A minibinder for a Corallococcus SMI1/KNR4 family protein

A methionine lies on a helix of the target, an SMI1/KNR4 family protein from Corallococcus. With a nearby leucine, it forms a hydrophobic patch bordered by arginine and lysine side chains. Variants of a 65-residue minibinder were compared at this site. Nothing was measured, and every structure and outcome described here came from computational prediction.

Target sequence, possibly a single domain of the protein: MAHFQDLTPCSYVREWEPSSLAVGWLERGHAYPQGTVDEKFFKALLRLCGNPWQPPVAFAGIHVCSLCQFAGRLAGTSYFGAGGAAGNANVFIPGETKVFIAPTMIVHYIDAHGYVPPMEFQEAVLKCPEMRSMPYLKAIRALGFSLRVTEPLNPL

Starting binder sequence: SEEARRRIRRHRRLMRRYPELVAEAREEIEEKIERLERGDPEELREVFELLDDFFEMKLRVYGLQ

The predicted pose of the binder on its target:
């Protein structure tokens, strides 16, 4: 799995770097803030991660928890059914100036490993419009995040 | 313009196919069409780009692509 320090550009996909901040890209051997989070924030994050919008980016792979002692995939029981946290899903949360990008595994990191995300991200989650709504779309567009790939630029 | 006509036809097909999405976007559609009637052609382009993004966001299956 990839590791990124919180609030640095998310280079998981190179095109994301100019308009994004990474949150929750944890990896064994890298320290992370620990504690508890407010229940309202956690419930809001769970809701947003349940059917997250994804930009049109193709990649293969499964987010596996490296912090679990045994079988990180099994210890990270799906919070969202077949397509959610068990796949390669990410959540895109509009912030004040950039889009926060987190793996949906973030809910497992919070719940099972006591991860505390930056307060800036927590505030953005609480303010985030309903996923895939018109207000959500407008918020993402206002931050300049790319929402589509033109056909001439796509590898076929 | 020919591109604008093609976009209008495409959006009419999507609106017939997915009336619940039209209902969700209706306020935005009506507001921007009103601006077009006042003769601002750049608003037409912005309206269609917004609607394209909205339909893509609602209809696209994400994760593995």
């Amino acid at each position: 799995m990839a590791h990124f320090q919180d609030l640095t550009p998310c280079s998981y996909v190179r095109e994301w770097e100019p308009s994004s901040l990474a949150v929750g890209w944890l990896e064994r051997g890298h320290a992370y803030p620990q504690g508890t989070v407010d229940e309202k924030f956690f419930k809001a994050l769970l809701r947003l991660c349940g059917n997250p919008w994804q930009p049109p980016v193709a990649f293969a792979g499964i987010h596996v928890c490296s912090l679990c002692q045994f079988a990180g995939r099994l210890a990270g029981t799906s919070y969202f059914g077949a397509g959610g946290a068990a796949g390669n899903a990410n959540v895109f949360i509009p912030g004040e100036t950039k889009v926060f990008i987190a793996p949906t595994m973030i809910v497992h990191y919070i719940d099972a490993h006591g991860y505390v995300p930056p307060m800036e991200f927590q505030e953005a989650v609480l303010k985030c419009p309903e996923m895939r709504s018109m207000p959500y779309l407008k918020a993402i567009r206002a931050l300049g995040f790319s929402l589509r790939v033109t056909e001439p630029l796509n590898p076929l | 313009s020919e591109e604008a006509r093609r976009r209008i036809r495409r959006h009419r097909r999507l609106m017939r196919r997915y009336p619940e999405l039209v209902a969700e976007a209706r306020e935005e559609i009506e507001e921007k069409i009103e601006r077009l009637e006042r003769g601002d052609p750049e608003e037409l382009r912005e309206v269609f780009e917004l609607l394209d993004d909205f339909f893509e966001m609602k209809l696209r299956v994400y994760g593995l692509q």

The starting binder approached mainly through helix 3, whose Leu50, Phe54 and Met57 gathered around target Leu137. Binder Asp53 and, from helix 2, Glu28 paired with the basic border. Each round mutated the template, meaning the best-ranked binder up to that point.

Round 1 introduced p.Gln65Val at the binder's C-terminus, and the variant ranked better. Neither glutamine nor valine made a persistent target contact from this loop position. The binder settled somewhat differently, but the contacts did not explain the gain. The variant became the template.

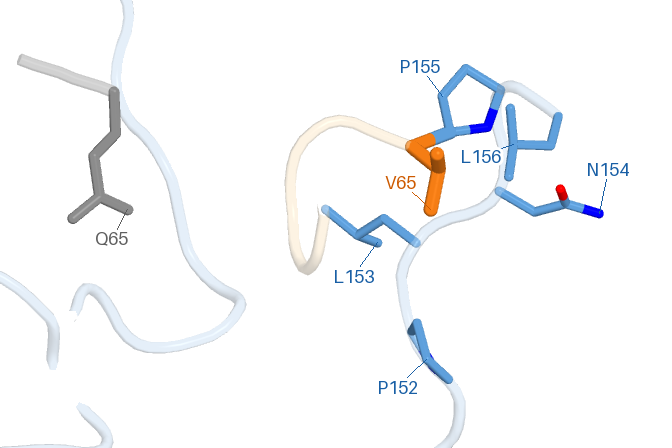
The p.Gln65Val site near target Pro152 to Leu156, with the old binder overlaid on the new pose, the old side chain gray, the new one orange and target residues blue. Each close-up shows one of several predicted models, with close polar atoms joined by dashes; the text follows the consensus of the predictions, so the two can differ.

Round 2 combined p.Lys58Glu and p.Arg60Leu in helix 3, giving a far poorer predicted binder. Lys58 had rested against target Arg132 and hydrogen-bonded to its backbone, while Arg60 only grazed that residue. The variant could not be placed reliably on the target. Glutamate cannot donate the hydrogen bond, a plausible cost, but neither mutation was tested alone. Both were dropped.

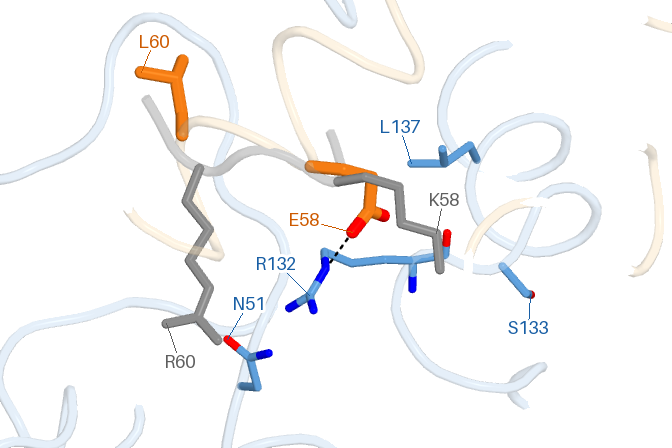
Mutations p.Lys58Glu and p.Arg60Leu with target Asn51, Arg132, Ser133 and Leu137.

In round 3, p.Phe54Lys was predicted to impair binding severely. The phenylalanine ring had lain against target Met134 and Leu137, and with lysine no dependable complex emerged. Placing a positive charge on a hydrophobic patch with basic surroundings was probably costly, as was losing the ring. The template kept Phe54.

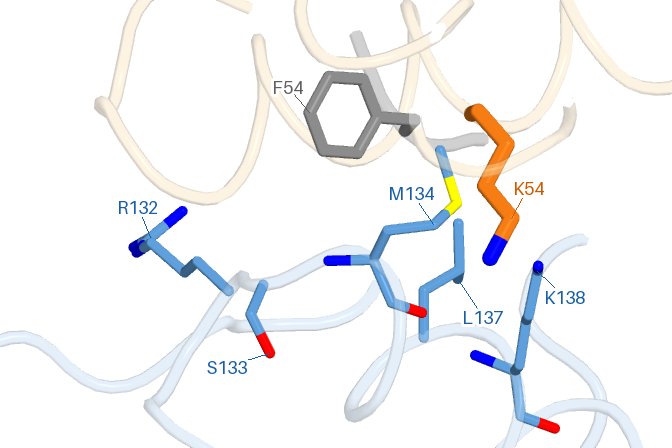
Mutation p.Phe54Lys, overlaid on the template's pose, beside target Met134 and Leu137.

Round 4 tested p.Glu24Met in the loop before helix 2, and it ranked far worse. Glu24 had only brushed target Arg132, Ser133 and Met134, yet its replacement left the binding mode uncertain. Such light contacts did not account for the loss, although the acid may have offered longer-range attraction to the basic site. The mutation was discarded.

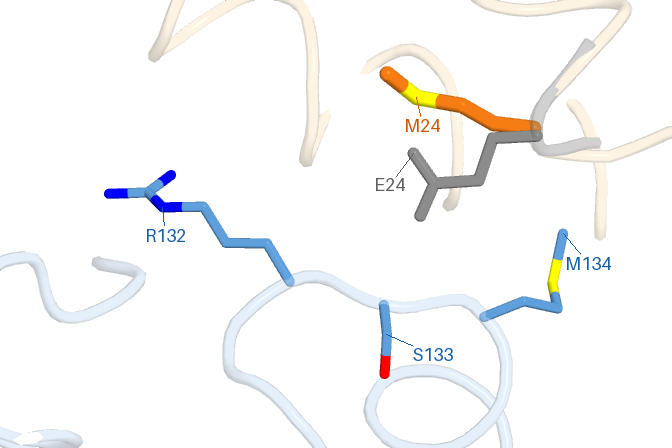
Mutation p.Glu24Met near target Arg132, Ser133 and Met134.

Round 5 paired p.Glu49Trp with p.Asp52Tyr in helix 3, and the variant was predicted to bind much more weakly. Asp52 had formed a salt bridge with target Arg148, while Glu49 lay just within reach of target Arg141. No convincing arrangement was found for the variant. Lost charge or added aromatic bulk at either position could have been responsible, and the template stood.

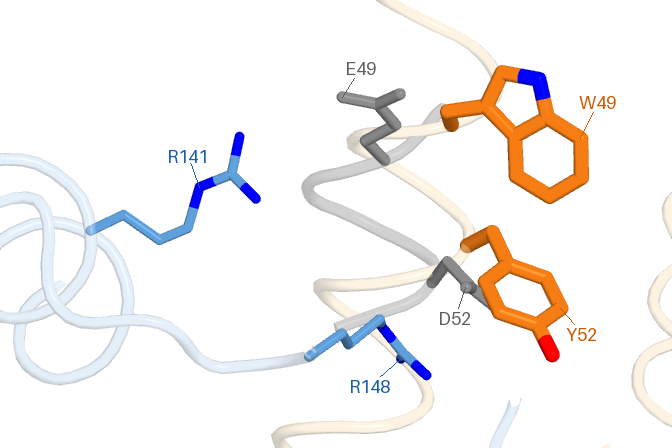
Mutations p.Glu49Trp and p.Asp52Tyr, overlaid on the template's pose, with target Arg141 and Arg148.

The mutation in round 6, p.Leu50Asp, produced a far poorer predicted binder. Leu50 had nestled among target Met134, Leu137, Lys138 and Arg141, whereas the variant had no well-defined position. An acid might seem suited to such basic neighbors, but lysine and arginine also have long nonpolar stems. Leucine probably covered these and the hydrophobic patch in a way that a short carboxylate could not, and it was retained.

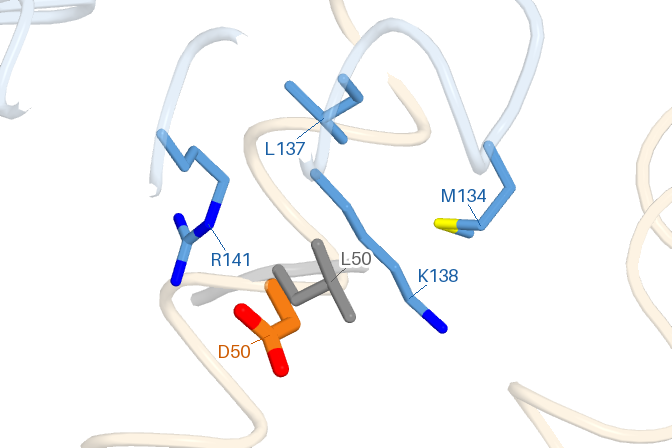
Mutation p.Leu50Asp, overlaid on the template's pose, among target Met134, Leu137, Lys138 and Arg141.

Round 7 made p.Met57Val in helix 3, which ranked worse. Met57 had reached target Trp53, Arg132, Tyr136 and Leu137, with a backbone hydrogen bond to Arg132. Valine kept only the packing against Arg132 and Leu137, suggesting that its short, branched side chain could not reach the aromatic residues.

The binder also moved. Its Glu28 parted from target Met134, and its Leu50 and Asp53 from target Leu137. In exchange, binder Ile29 met target Met134 and binder Glu42 met target Leu156, while binder Lys32 approached the like charge of target Lys138. The mutation was not carried forward.

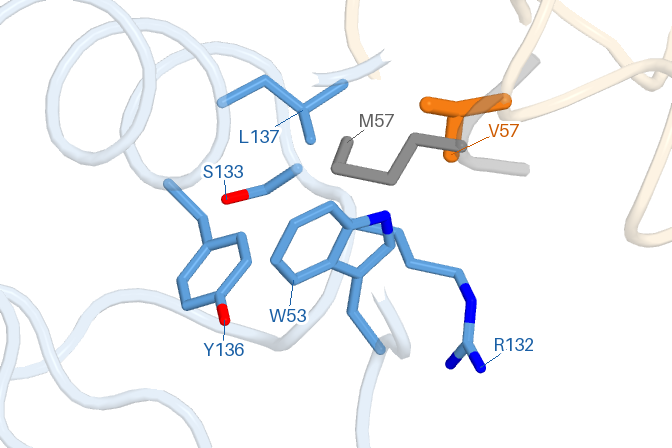
Mutation p.Met57Val with target Trp53, Arg132, Tyr136 and Leu137.

In round 8, p.Met57Ser was predicted to impair binding greatly. Unlike valine, serine gave no trustworthy model of the complex. Being small and polar, it presumably surrendered even the partial hydrophobic contact that valine had preserved. Met57 stayed.

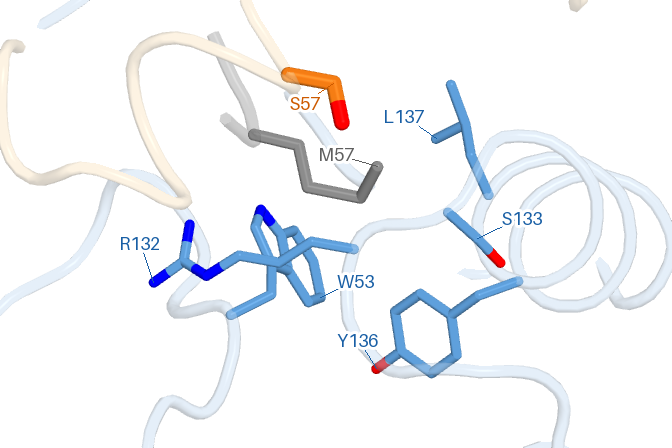
Mutation p.Met57Ser, overlaid on the template's pose, near target Trp53, Arg132, Tyr136 and Leu137.

Round 9 tried p.Met57Trp, and this variant ranked far worse than the template and was set aside. Its placement was unresolved, so hydrophobicity alone appeared insufficient. A broad, rigid indole may not fit where flexible methionine had threaded between target Trp53 and Leu137.

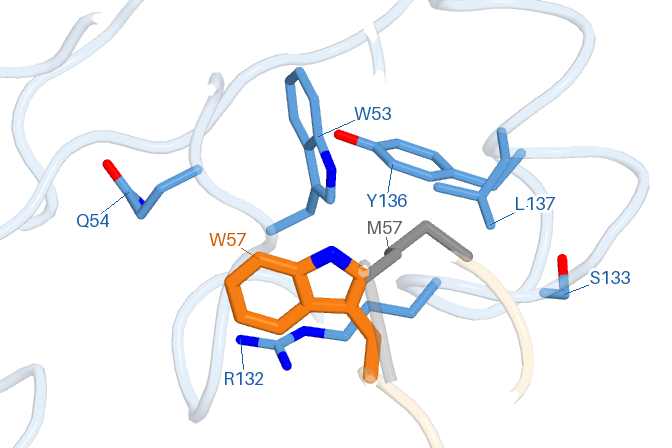
Mutation p.Met57Trp with target Trp53, Gln54, Arg132, Tyr136 and Leu137.

With p.Asp53Lys in round 10, the design was predicted to bind far more weakly. From helix 3, Asp53 had formed salt bridges with target Arg141 and Arg148 while touching target Leu137 and Leu147. The lysine variant lacked a reliable docking position, most likely because attraction to the arginines had turned into repulsion. The aspartate was kept.

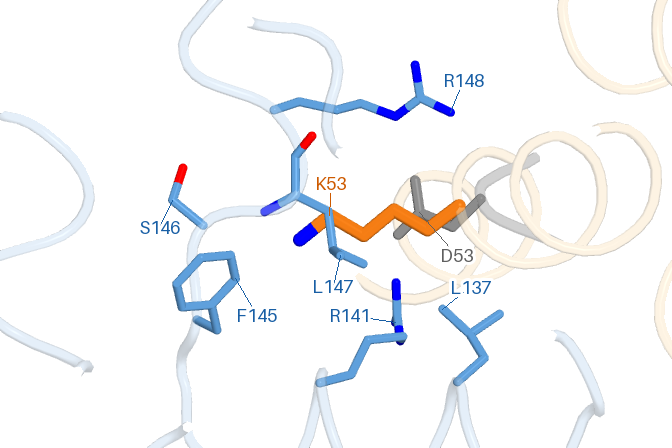
Mutation p.Asp53Lys, overlaid on the template's pose, with target Leu137, Arg141, Leu147 and Arg148.

Round 11 joined p.Asp53Lys to the terminal mutation p.Val65Trp, and the pair ranked far worse. Val65 had no lasting target contact, and the double mutant again yielded no credible complex. The charge reversal alone had been enough for such a loss, so the result showed only that tryptophan did not rescue it. Neither mutation was adopted.

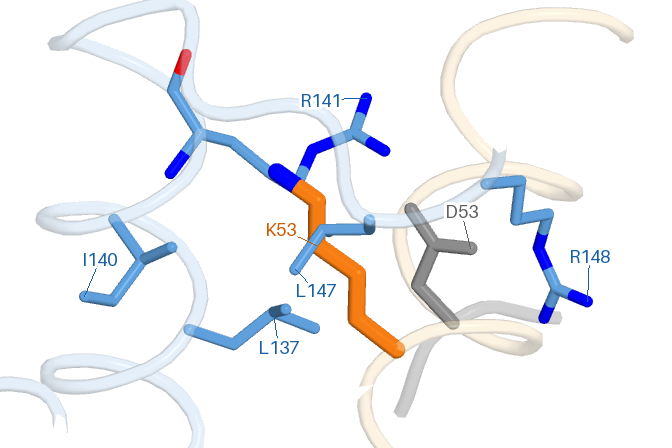
The p.Asp53Lys site of the double mutant, overlaid on the template's pose, near target Ile140, Arg141 and Arg148.

Round 12 brought together p.Glu28Asp in helix 2 and p.Leu50Tyr in helix 3, making a much poorer predicted binder. Glu28 had leaned on target Met134 and formed a salt bridge with target Lys138, residues that binder Leu50 also touched. The variant's contacts could not be assigned with confidence. Aspartate may have fallen short of the lysine, or tyrosine may have crowded the patch, but the effects were not separated. The template was unchanged.

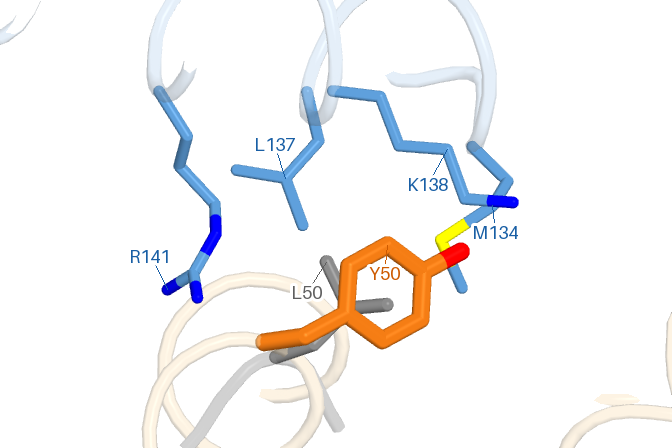
The p.Leu50Tyr site, overlaid on the template's pose, among target Met134, Leu137, Lys138 and Arg141.

In round 13, p.Met57Glu ranked far worse and was rejected. Glutamate approaches methionine in length, but it gave no clear binding mode. Although target Arg132 was close, a carboxylate probably suited the surroundings of target Trp53, Tyr136 and Leu137 poorly. Together, the substitutions at this position suggested a need for length, flexibility and nonpolar character at once.

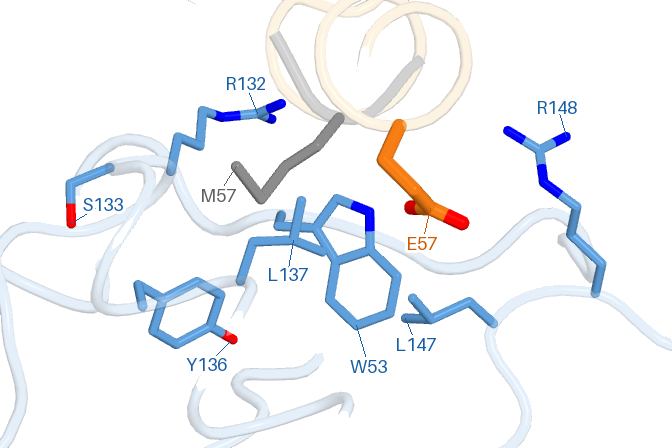
Mutation p.Met57Glu, overlaid on the template's pose, with target Trp53, Arg132, Tyr136 and Leu137.

Round 14 introduced p.Phe54Tyr in helix 3, which was predicted to improve binding greatly. Tyrosine covered target Met134 and Leu137 as phenylalanine had, keeping the aromatic face that lysine lacked. The binder repositioned, however, so that its Glu24 lay against target Ser133 and hydrogen-bonded to the backbone of target Met134. Binder Ala25 also reached Met134, while binder Lys58 lost its packing against target Arg132.

No hydrogen bond from the new hydroxyl to the target was evident. The benefit may therefore have been indirect, arising from closer engagement of the loop before helix 2. This variant became the template.

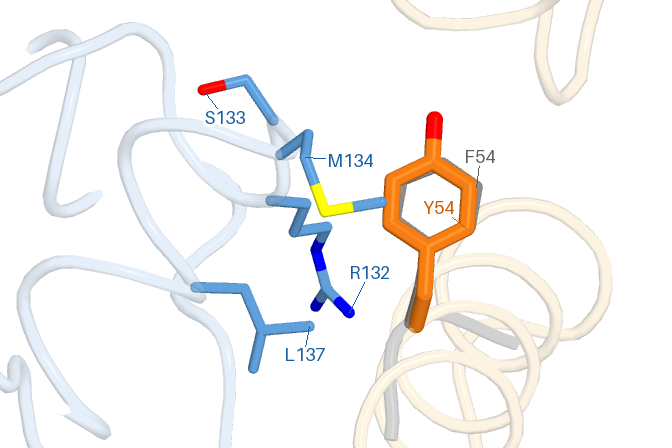
Mutation p.Phe54Tyr with target Arg132, Ser133, Met134 and Leu137.

Round 15 combined p.Val61Phe in helix 3 with the reversion p.Val65Gln, and the variant was predicted to bind more tightly. Val61 had touched target Arg132, and the larger phenylalanine extended that contact to target Asn51. Binder residue 65 still had no regular partner, and binder Met57 lost its backbone hydrogen bond to Arg132. The added aromatic surface was a plausible source of the gain, but it was not tested alone. Both mutations entered the template.

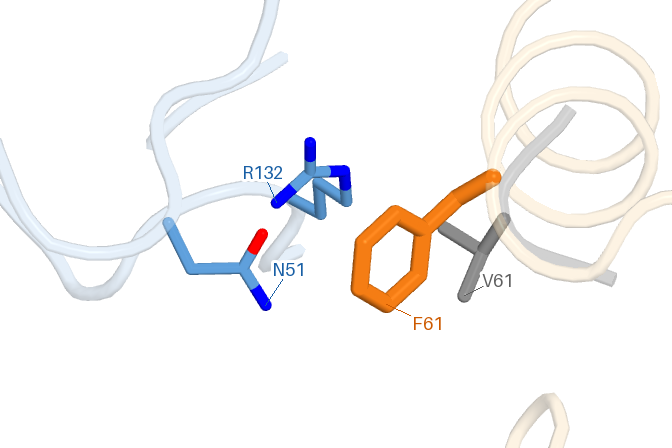
The p.Val61Phe site beside target Asn51 and Arg132, with the old binder overlaid on the new pose.

In round 16, p.Glu49Asp in helix 3 left the ranking essentially unchanged. Glutamate had made glancing contact with target Arg141, and aspartate made similarly faint contact with target Arg141 and Arg148. With the charge preserved, length seemed to matter little at this peripheral position. The template kept Glu49.

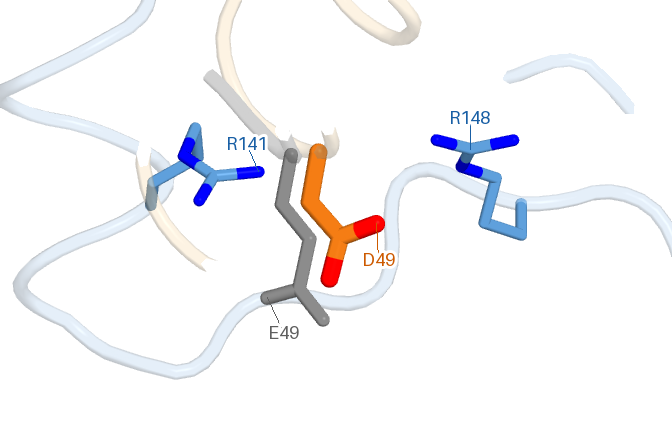
Mutation p.Glu49Asp near target Arg141 and Arg148.

The best design overall was that of round 15, which differed from the start only by p.Phe54Tyr and p.Val61Phe. It ranked far better than the starting binder, and its interface was predicted with confidence.

Final binder sequence: SEEARRRIRRHRRLMRRYPELVAEAREEIEEKIERLERGDPEELREVFELLDDYFEMKLRFYGLQ

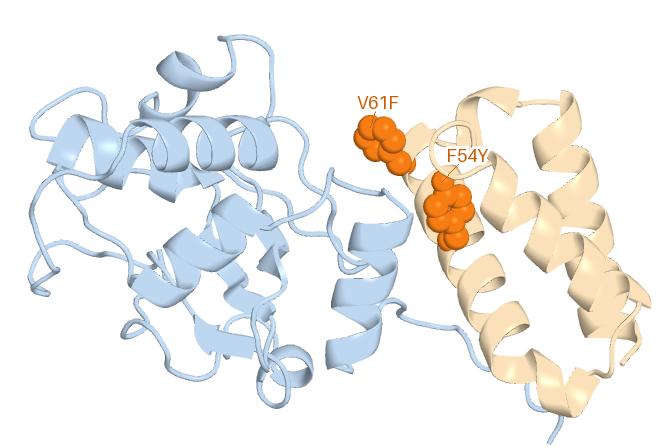
The final complex, with the target pale blue, the binder pale orange and side chains that differ from the start as orange spheres.

The predictions favored a binder with a nonpolar center and an acidic rim. At the center, binder Leu50 and an aromatic ring at 54, preferably tyrosine, covered target Met134 and Leu137, while a slender methionine at 57 reached target Trp53. Binder Ala25 and Ile29 added cover for Met134, and binder Phe61 extended the interface to target Asn51. Around the rim, binder Asp53 bridged target Arg141 and Arg148, while binder Glu28, Glu46 and Asp52 paired with target Lys138, Arg141 and Arg148, respectively. Binder Glu24 and Lys58 hydrogen-bonded to the target backbone.

The predictions argued against the charged residues tried at binder positions 50, 54 and 57, shorter or bulkier replacements for Met57, lysine at 53 and methionine at 24. Less certainly, since these were tested only in pairs, they discouraged aromatics at 49 and 52, aspartate at 28 with tyrosine at 50, and replacing both Lys58 and Arg60.